# Editing a nanobody against ribosomal protein bS6

The target is small ribosomal subunit protein bS6: MALYEHVVITRPDISPAQVESFIEEMTTFLKEKGATVGKTEYWGLRSLAYPIKKQRKGHYSLINIDGPADAIHELERRQRIAEDVMRYMTVRVETLSDEPSPVLSRKERRRD

The starting nanobody, numbered sequentially rather than by an antibody scheme, is: QGQLVESGGGLVQPGGSLRLSCADAGDSFGDSLTAWYRQAPGKERELVARIIGDINIKYADFVKGRFTISRDNAKSTLYLQMNSLKPEDTAMYYCARINMGTPGGPNKTYWGQGTRVTVSA

Co-folded model of the target and the binder:
Amino acid sequence: MALYEHVVITRPDISPAQVESFIEEMTTFLKEKGATVGKTEYWGLRSLAYPIKKQRKGHYSLINIDGPADAIHELERRQRIAEDVMRYMTVRVETLSDEPSPVLSRKERRRD
Amino acid sequence: QGQLVESGGGLVQPGGSLRLSCADAGDSFGDSLTAWYRQAPGKERELVARIIGDINIKYADFVKGRFTISRDNAKSTLYLQMNSLKPEDTAMYYCARINMGTPGGPNKTYWGQGTRVTVSA
Repeated sequence: MALYEHVVITRPDISPAQVESFIEEMTTFLKEKGATVGKTEYWGLRSLAYPIKKQRKGHYSLINIDGPADAIHELERRQRIAEDVMRYMTVRVETLSDEPSPVLSRKERRRD
Repeated sequence: QGQLVESGGGLVQPGGSLRLSCADAGDSFGDSLTAWYRQAPGKERELVARIIGDINIKYADFVKGRFTISRDNAKSTLYLQMNSLKPEDTAMYYCARINMGTPGGPNKTYWGQGTRVTVSA
């Protein structure tokens, strides 16, 4: 059991409602694999640093996960073949926060 | 491809400052997660700070405002400004880049060889 942050970028031509449904499907899958899902966030349709499959934008989503490594491996395996997924990554972290990510605090995030 | 080279480590007194750099000889970081990790003798490697693209930064709790992560995508360089250093910050510091997986391909994590930071009187 470990703590993870999972970021997924979905193609820009699906709707935010479809992104929400996609997040809910991932949450259900992770729970079935014995993980606890914490914060889930939609970060919006954002410009990419470089094009992915000729797309210049993508929907960013974050999912906080507490669970077995196998759940992460299975999630990534599904995302590797998912039509709507352009990119994904998971990072093991020491702590998870339920607070909204800085990117969601006001439209422009000030750096201190 | 994706060879990460850290620099900027050294010996410093408590309260001192160091600026670590990590250059990627490959392409730009893009939307990759880039991070600094550290490993003290006898301990597991732990996250110090990470930045996802240019949109989200997270620090480990022990940083407590002393370190600042930044990156320059044009130079493919990740930085860690470390201020108010303490003896417990003594460790090998590693740069990491996690390329996001794509359909048909897995995630790939690239590590540097590390740069040593020693904080002692």

All structures and binding effects here are predicted, not measured.

## G101P+G104H

With G101P+G104H, the complex is predicted to form less readily. In the starting CDR3, G101 makes a backbone-to-backbone hydrogen bond with target Y88, and G104 grazes target R80. Proline lacks an amide hydrogen and restricts the backbone, so it could disrupt that bond. The candidate has no reliable pose, however, and the two edits cannot be separated. The starting design remains the incumbent.

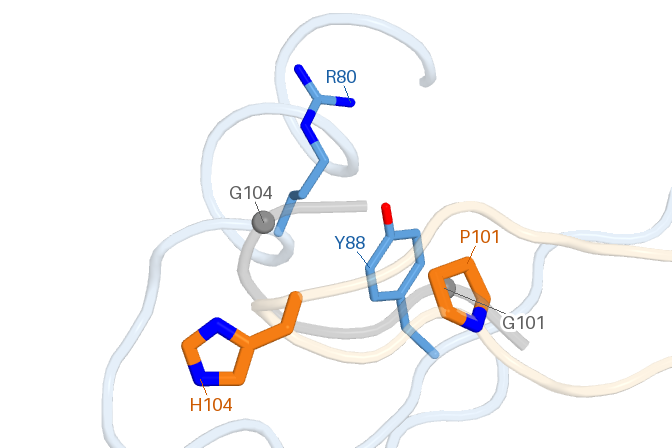
G101P+G104H near target R80 and Y88, with old side chains gray, new ones orange and target residues blue. Throughout, dashed lines are the polar contacts of just the one model drawn; the text follows the consensus of the predictions, so the two can differ.

## K58R

For K58R, the predicted consequence is that binding holds. The CDR2 lysine forms a salt bridge with target E5 and a hydrogen bond to the backbone of target T95. Arginine keeps both and also rests against E5. Either positive side chain seems to serve, and the edit is not carried forward.

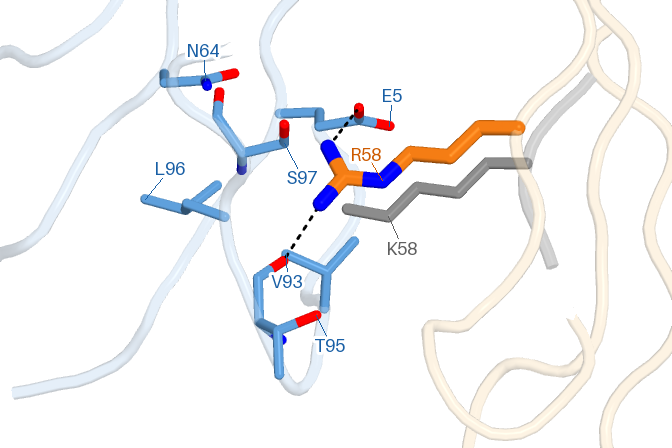
K58R with target E5, V93, T95 and neighboring residues.

## G105A+N107V

The computed outcome of G105A+N107V is a complex of about unchanged stability. Binder G105 hydrogen-bonds through its backbone to target Y88, whereas alanine only brushes target R80 and Y88. Valine at 107 keeps the asparagine's contact with target M89 and adds Y88. Extra nonpolar packing may offset the lost bond. Neither edit is kept.

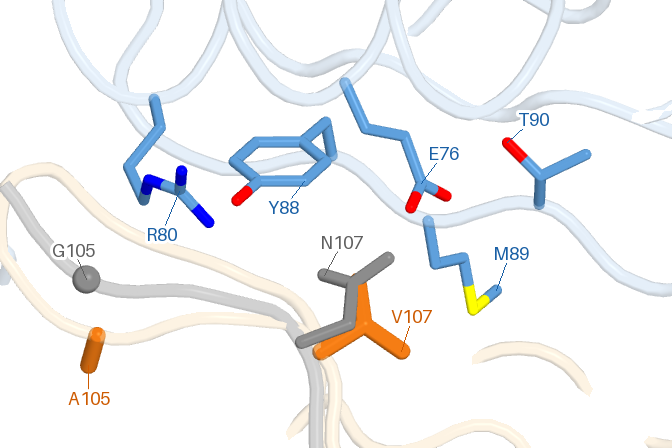
G105A+N107V with target E76, R80, Y88, M89 and T90.

## D54I+G101T

The candidate with D54I+G101T is predicted to bind more weakly than the incumbent. D54, in CDR2, has no persistent target contact, while binder G101 pairs with the backbone of target Y88. I suspect that a β-branched threonine fits poorly where glycine sits, but without a trustworthy pose or a single edit for comparison, D54I cannot be excused. The incumbent stays.

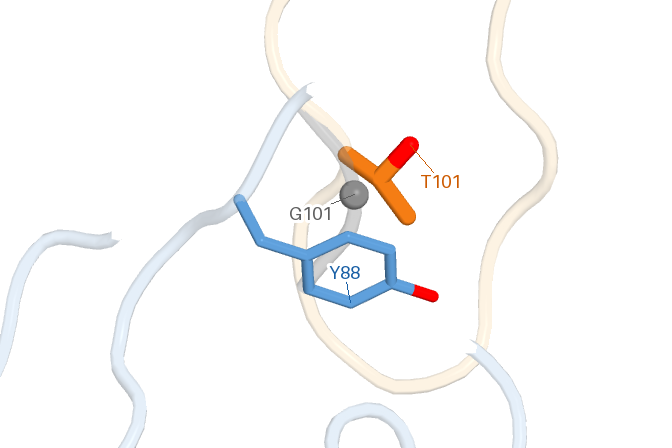
G101T beside target Y88.

## T102W+N107I

Next is T102W+N107I, and the result is modelled as a looser binder than the incumbent. In CDR3, T102 lies against target R87, and N107 against target M89. The candidate cannot be placed with confidence. Since the similar valine is tolerated at 107, the bulky tryptophan is the likelier problem, though that is an inference. Both edits are dropped.

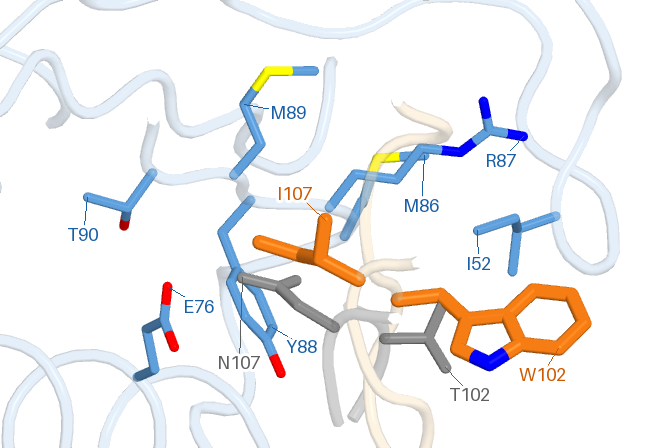
T102W+N107I among target residues including M86, R87, Y88 and M89.

## R50S+I52V

Upon R50S+I52V, the complex is expected to form less readily. In CDR2, R50 makes a salt bridge with target E5, and I52 sits against target W43 and M89. Serine removes the charge and valine shortens the hydrophobic side chain. Either loss could matter, and no dependable pose emerges to distinguish them. The starting design stands.

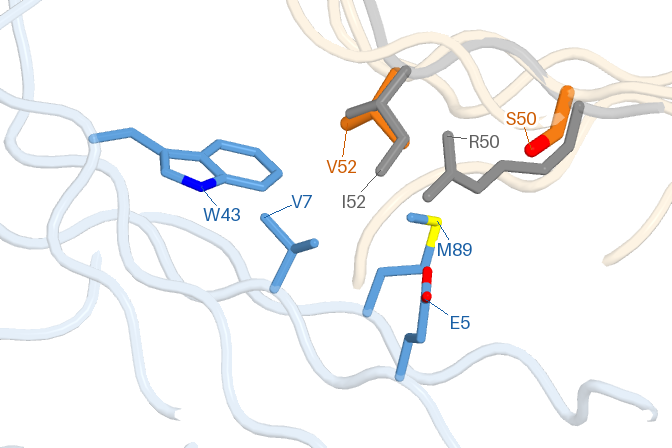
R50S+I52V with target E5, V7, W43 and M89.

## M100F+N107P

With M100F+N107P, predicted binding improves. Binder M100 lies across target strand residues V7, I9, R87, Y88 and M89, and phenylalanine meets the same set, perhaps covering this largely nonpolar patch better with its flat ring. Proline at 107 keeps target M89, adds Y88 and may stiffen CDR3.

Elsewhere, binder D31 trades a hydrogen bond to target Y60 for one to the backbone of target Y50, and binder G105 loses its bond to Y88. The gain belongs to the pair of edits, and this candidate becomes the incumbent.

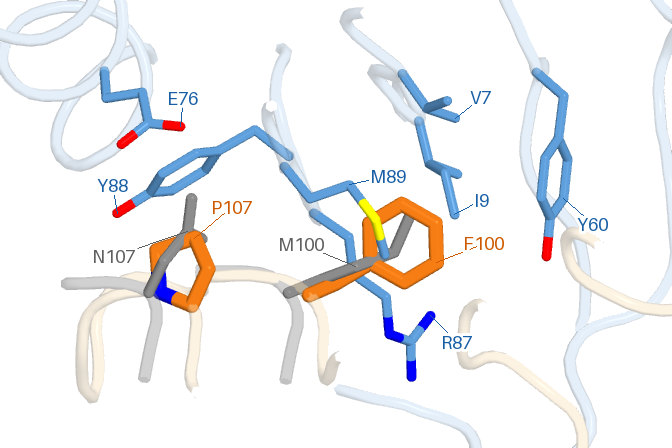
M100F+N107P with target V7, I9, Y60, E76, R87, Y88 and M89.

## K58R on the M100F+N107P background

Here K58R leaves the modelled stability of the complex about unchanged. Arginine preserves the lysine's salt bridge with target E5 but loses the hydrogen bond to the backbone of target T95. That suggests the bond contributes little. The incumbent keeps its lysine.

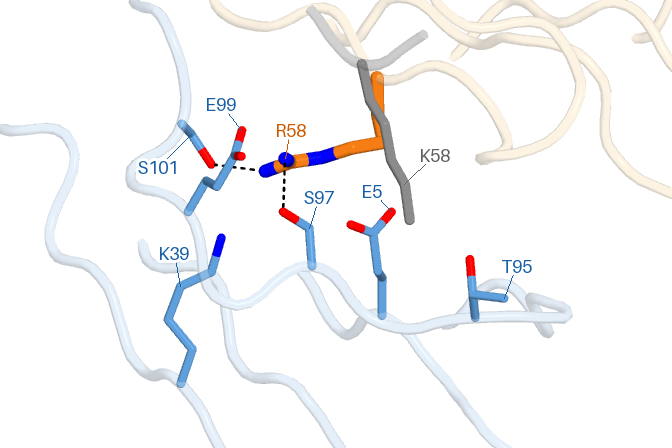
K58R with target E5, K39, T95 and nearby residues.

## P103R+G104D

The binder carrying P103R+G104D is predicted to bind more strongly than the incumbent. Before the edits, this stretch of CDR3 hardly engages: P103 skims target R80 and M86, and G104 skims R80. Afterwards, both positions hydrogen-bond through their backbones to R80, on a target helix. Binder R103 also leans on target I81 and bonds to the backbone of target A82, despite coming close to the like charge of target K53.

Aspartate near arginine might suggest a salt bridge, but the modelled bond uses the main chain, so better seating of the loop is a plausible reading. Both edits are carried forward.

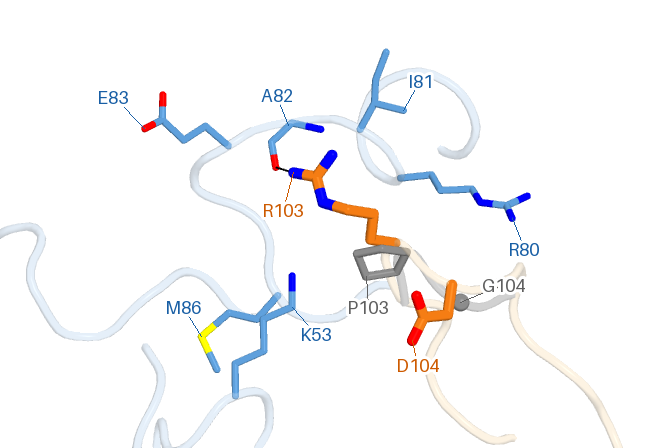
P103R+G104D with target K53, R80, I81, A82, E83 and M86.

## N56D

The edit is now N56D, which gives a tighter predicted binder than the incumbent. The CDR2 asparagine contacts target W43 and hydrogen-bonds to target S101. Aspartate keeps W43, adds packing with target P102 and V103, and bonds to the V103 backbone instead.

Those two target residues are helical, and a carboxylate is a good acceptor for an exposed backbone amide, which may explain the gain from so small a change in shape. Binder R103 loses its contact with target I81, but N56D joins the incumbent.

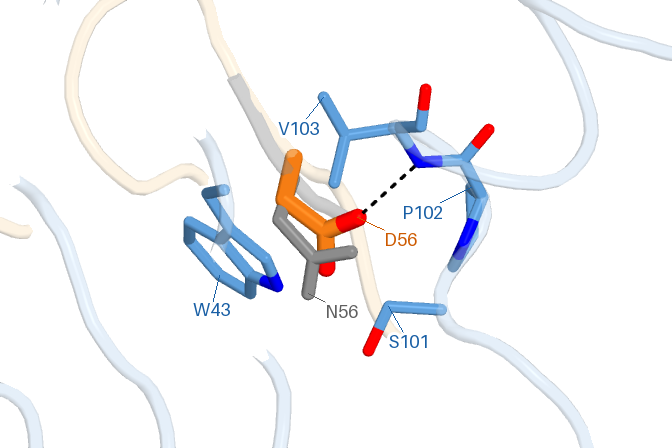
N56D with target W43, S101, P102 and V103.

## F29S

After F29S, the complex is predicted to form about as readily. F29, in CDR1, has no lasting contact with the target, and serine only just reaches target A49, while binder D31 stops packing against that alanine. The aromatic ring appears to add little to the interface. The edit is not retained.

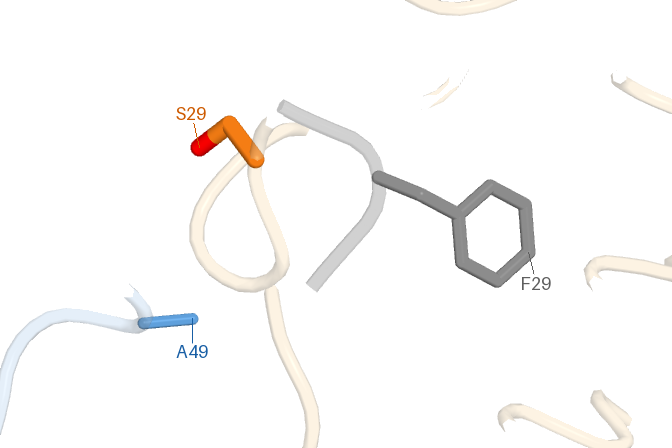
F29S beside target A49.

## R50T+G101W

The computed consequence of R50T+G101W is that binding worsens greatly. Threonine cannot replace the salt bridge from binder R50 to target E5, and tryptophan puts a very large side chain where binder G101 meets the backbone of target Y88. No credible pose results. Every candidate altering either position fares worse, but always with a second edit, so their separate costs are unknown. The incumbent is unchanged.

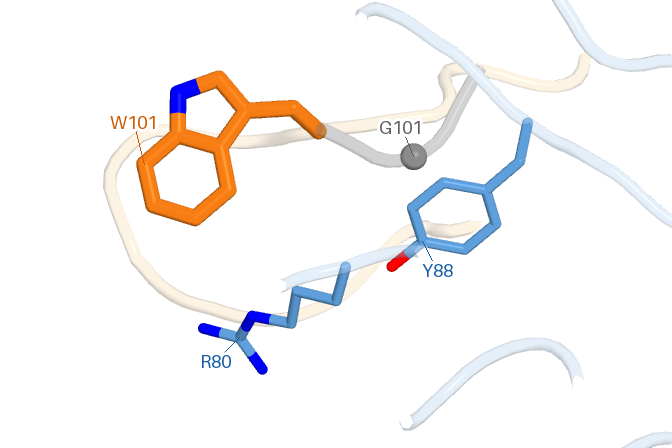
G101W, laid onto the earlier design's pose, with target R80 and Y88.

## K58R+N99Y

The outcome of K58R+N99Y is essentially no change in the predicted stability of the complex. Arginine keeps the packing and salt bridge with target E5, and adds contact with target V93 and a bond to the backbone of target T95. Binder position 99 makes only glancing contact with target M89, as asparagine or tyrosine. Added contacts need not make a better design, and neither edit is kept.

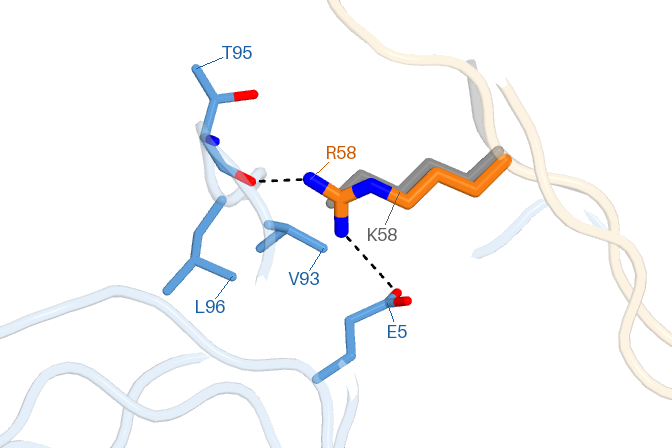
K58R with target E5, V93, T95 and L96.

## G30Y

The G30Y candidate is expected to bind about as strongly as the incumbent. Tyrosine turns the CDR1 glycine's faint contact with target A49 into real packing, and binder R103 regains target I81. Meanwhile binder D31 loses contact with target L48, so the changes may roughly cancel. Glycine stays.

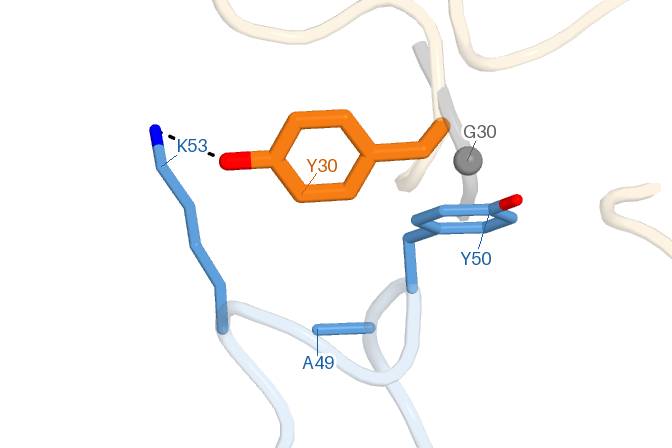
G30Y with target A49, Y50 and K53.

## F100L+G105M

Next comes F100L+G105M, modelled as a far looser binder than the incumbent. Leucine retains target I9, R87, Y88 and M89 but no longer reaches target V7. Methionine at 105, like glycine, scarcely meets target R80 and Y88. Binder P107 loses contact with target E76.

A new hydrogen bond from framework D61 to target T95 and packing of binder T102 against target R87 do not compensate. The smaller, branched leucine may leave the hydrophobic patch underfilled, though G105M could contribute. Both edits are discarded.

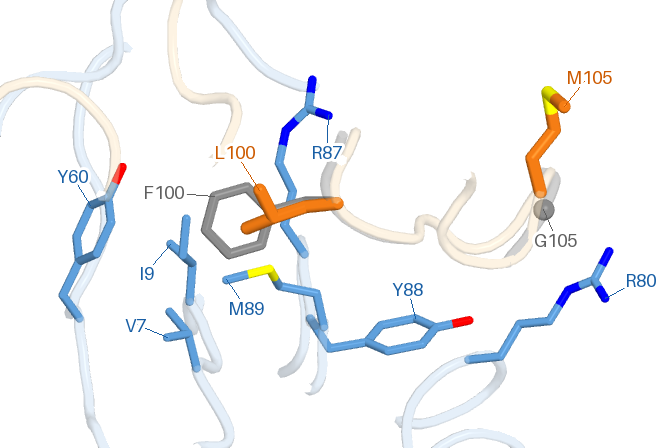
F100L+G105M with target V7, I9, Y60, R80, R87, Y88 and M89.

## G105R

With G105R, the modelled complex forms about as readily. Arginine stays at the fringe of target R80 and Y88, as glycine does, and binder P107 again loses target E76. A long side chain here and that lost contact are thus both tolerable, which points toward F100L as the main liability in the previous candidate. The incumbent keeps G105.

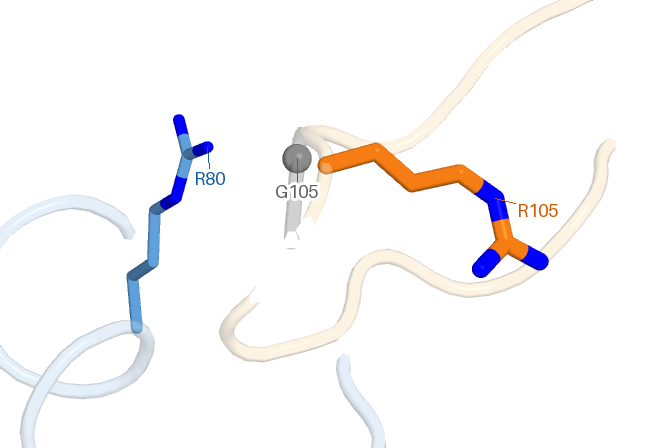
G105R beside target R80.

## F100M+G105Q

For F100M+G105Q, predicted binding worsens. Methionine touches the same target residues as phenylalanine, V7 included, and glutamine only grazes target Y88. Binder I52 gains contact with target M89, while binder P107 loses target E76.

The contacts alone do not explain the decline. Because position 105 tolerates arginine, I infer that the rigid ring at 100 fits better than flexible methionine, although no candidate changes that position alone. The incumbent stands.

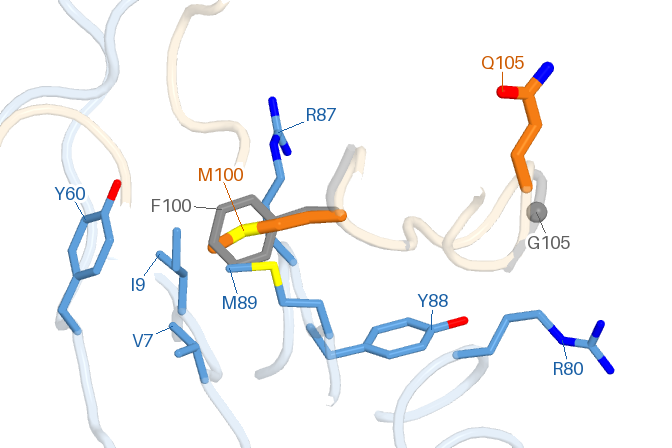
F100M+G105Q with target V7, I9, Y60, R80, R87, Y88 and M89.

## The final design: N56D+M100F+P103R+G104D+N107P

The best design overall has a confidently modelled interface and is predicted to bind far better than the starting nanobody.

Its sequence is: QGQLVESGGGLVQPGGSLRLSCADAGDSFGDSLTAWYRQAPGKERELVARIIGDIDIKYADFVKGRFTISRDNAKSTLYLQMNSLKPEDTAMYYCARINFGTRDGPPKTYWGQGTRVTVSA

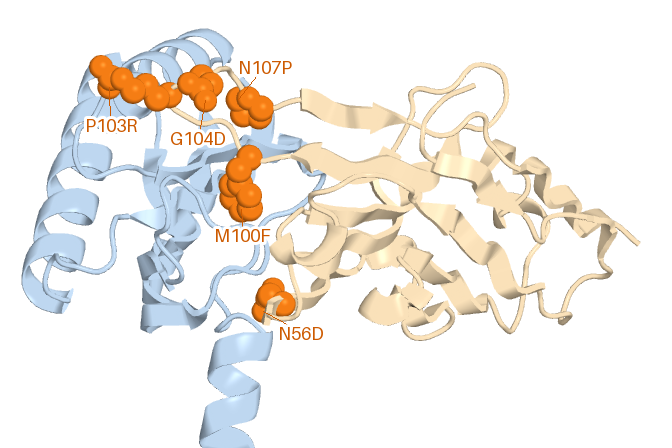
The whole final complex, with the target pale blue, the binder pale orange and side chains that differ from the start as orange spheres.

## What bS6 wants from a binder

The predictions favor a hydrophobic center on the target's strands. Phenylalanine at binder position 100 covers target V7, I9, R87, Y88 and M89, with binder L33, I98 and P107 also gathering on M89. Beside it, they favor main-chain hydrogen bonds: binder G101 to target Y88, and the binder pair R103 and D104 to target R80.

In CDR2, the favored design places positive side chains at 50 and 58 against target E5, with lysine or arginine equally acceptable at 58. Binder isoleucines 52 and 55 rest on target W43, and aspartate at 56, the only gain traced to a single edit, bonds to the backbone of target V103. In CDR1, the unedited D31 bonds to the backbones of target A49 and Y50 and forms a salt bridge with target R87.

The edits tried at binder positions 29, 30, 99 and 105 offer no predicted advantage. With the caution that the evidence comes from paired edits, the predictions argue against replacing binder G101, removing the charge at 50, putting tryptophan at 102, or exchanging the ring at 100 for leucine or methionine.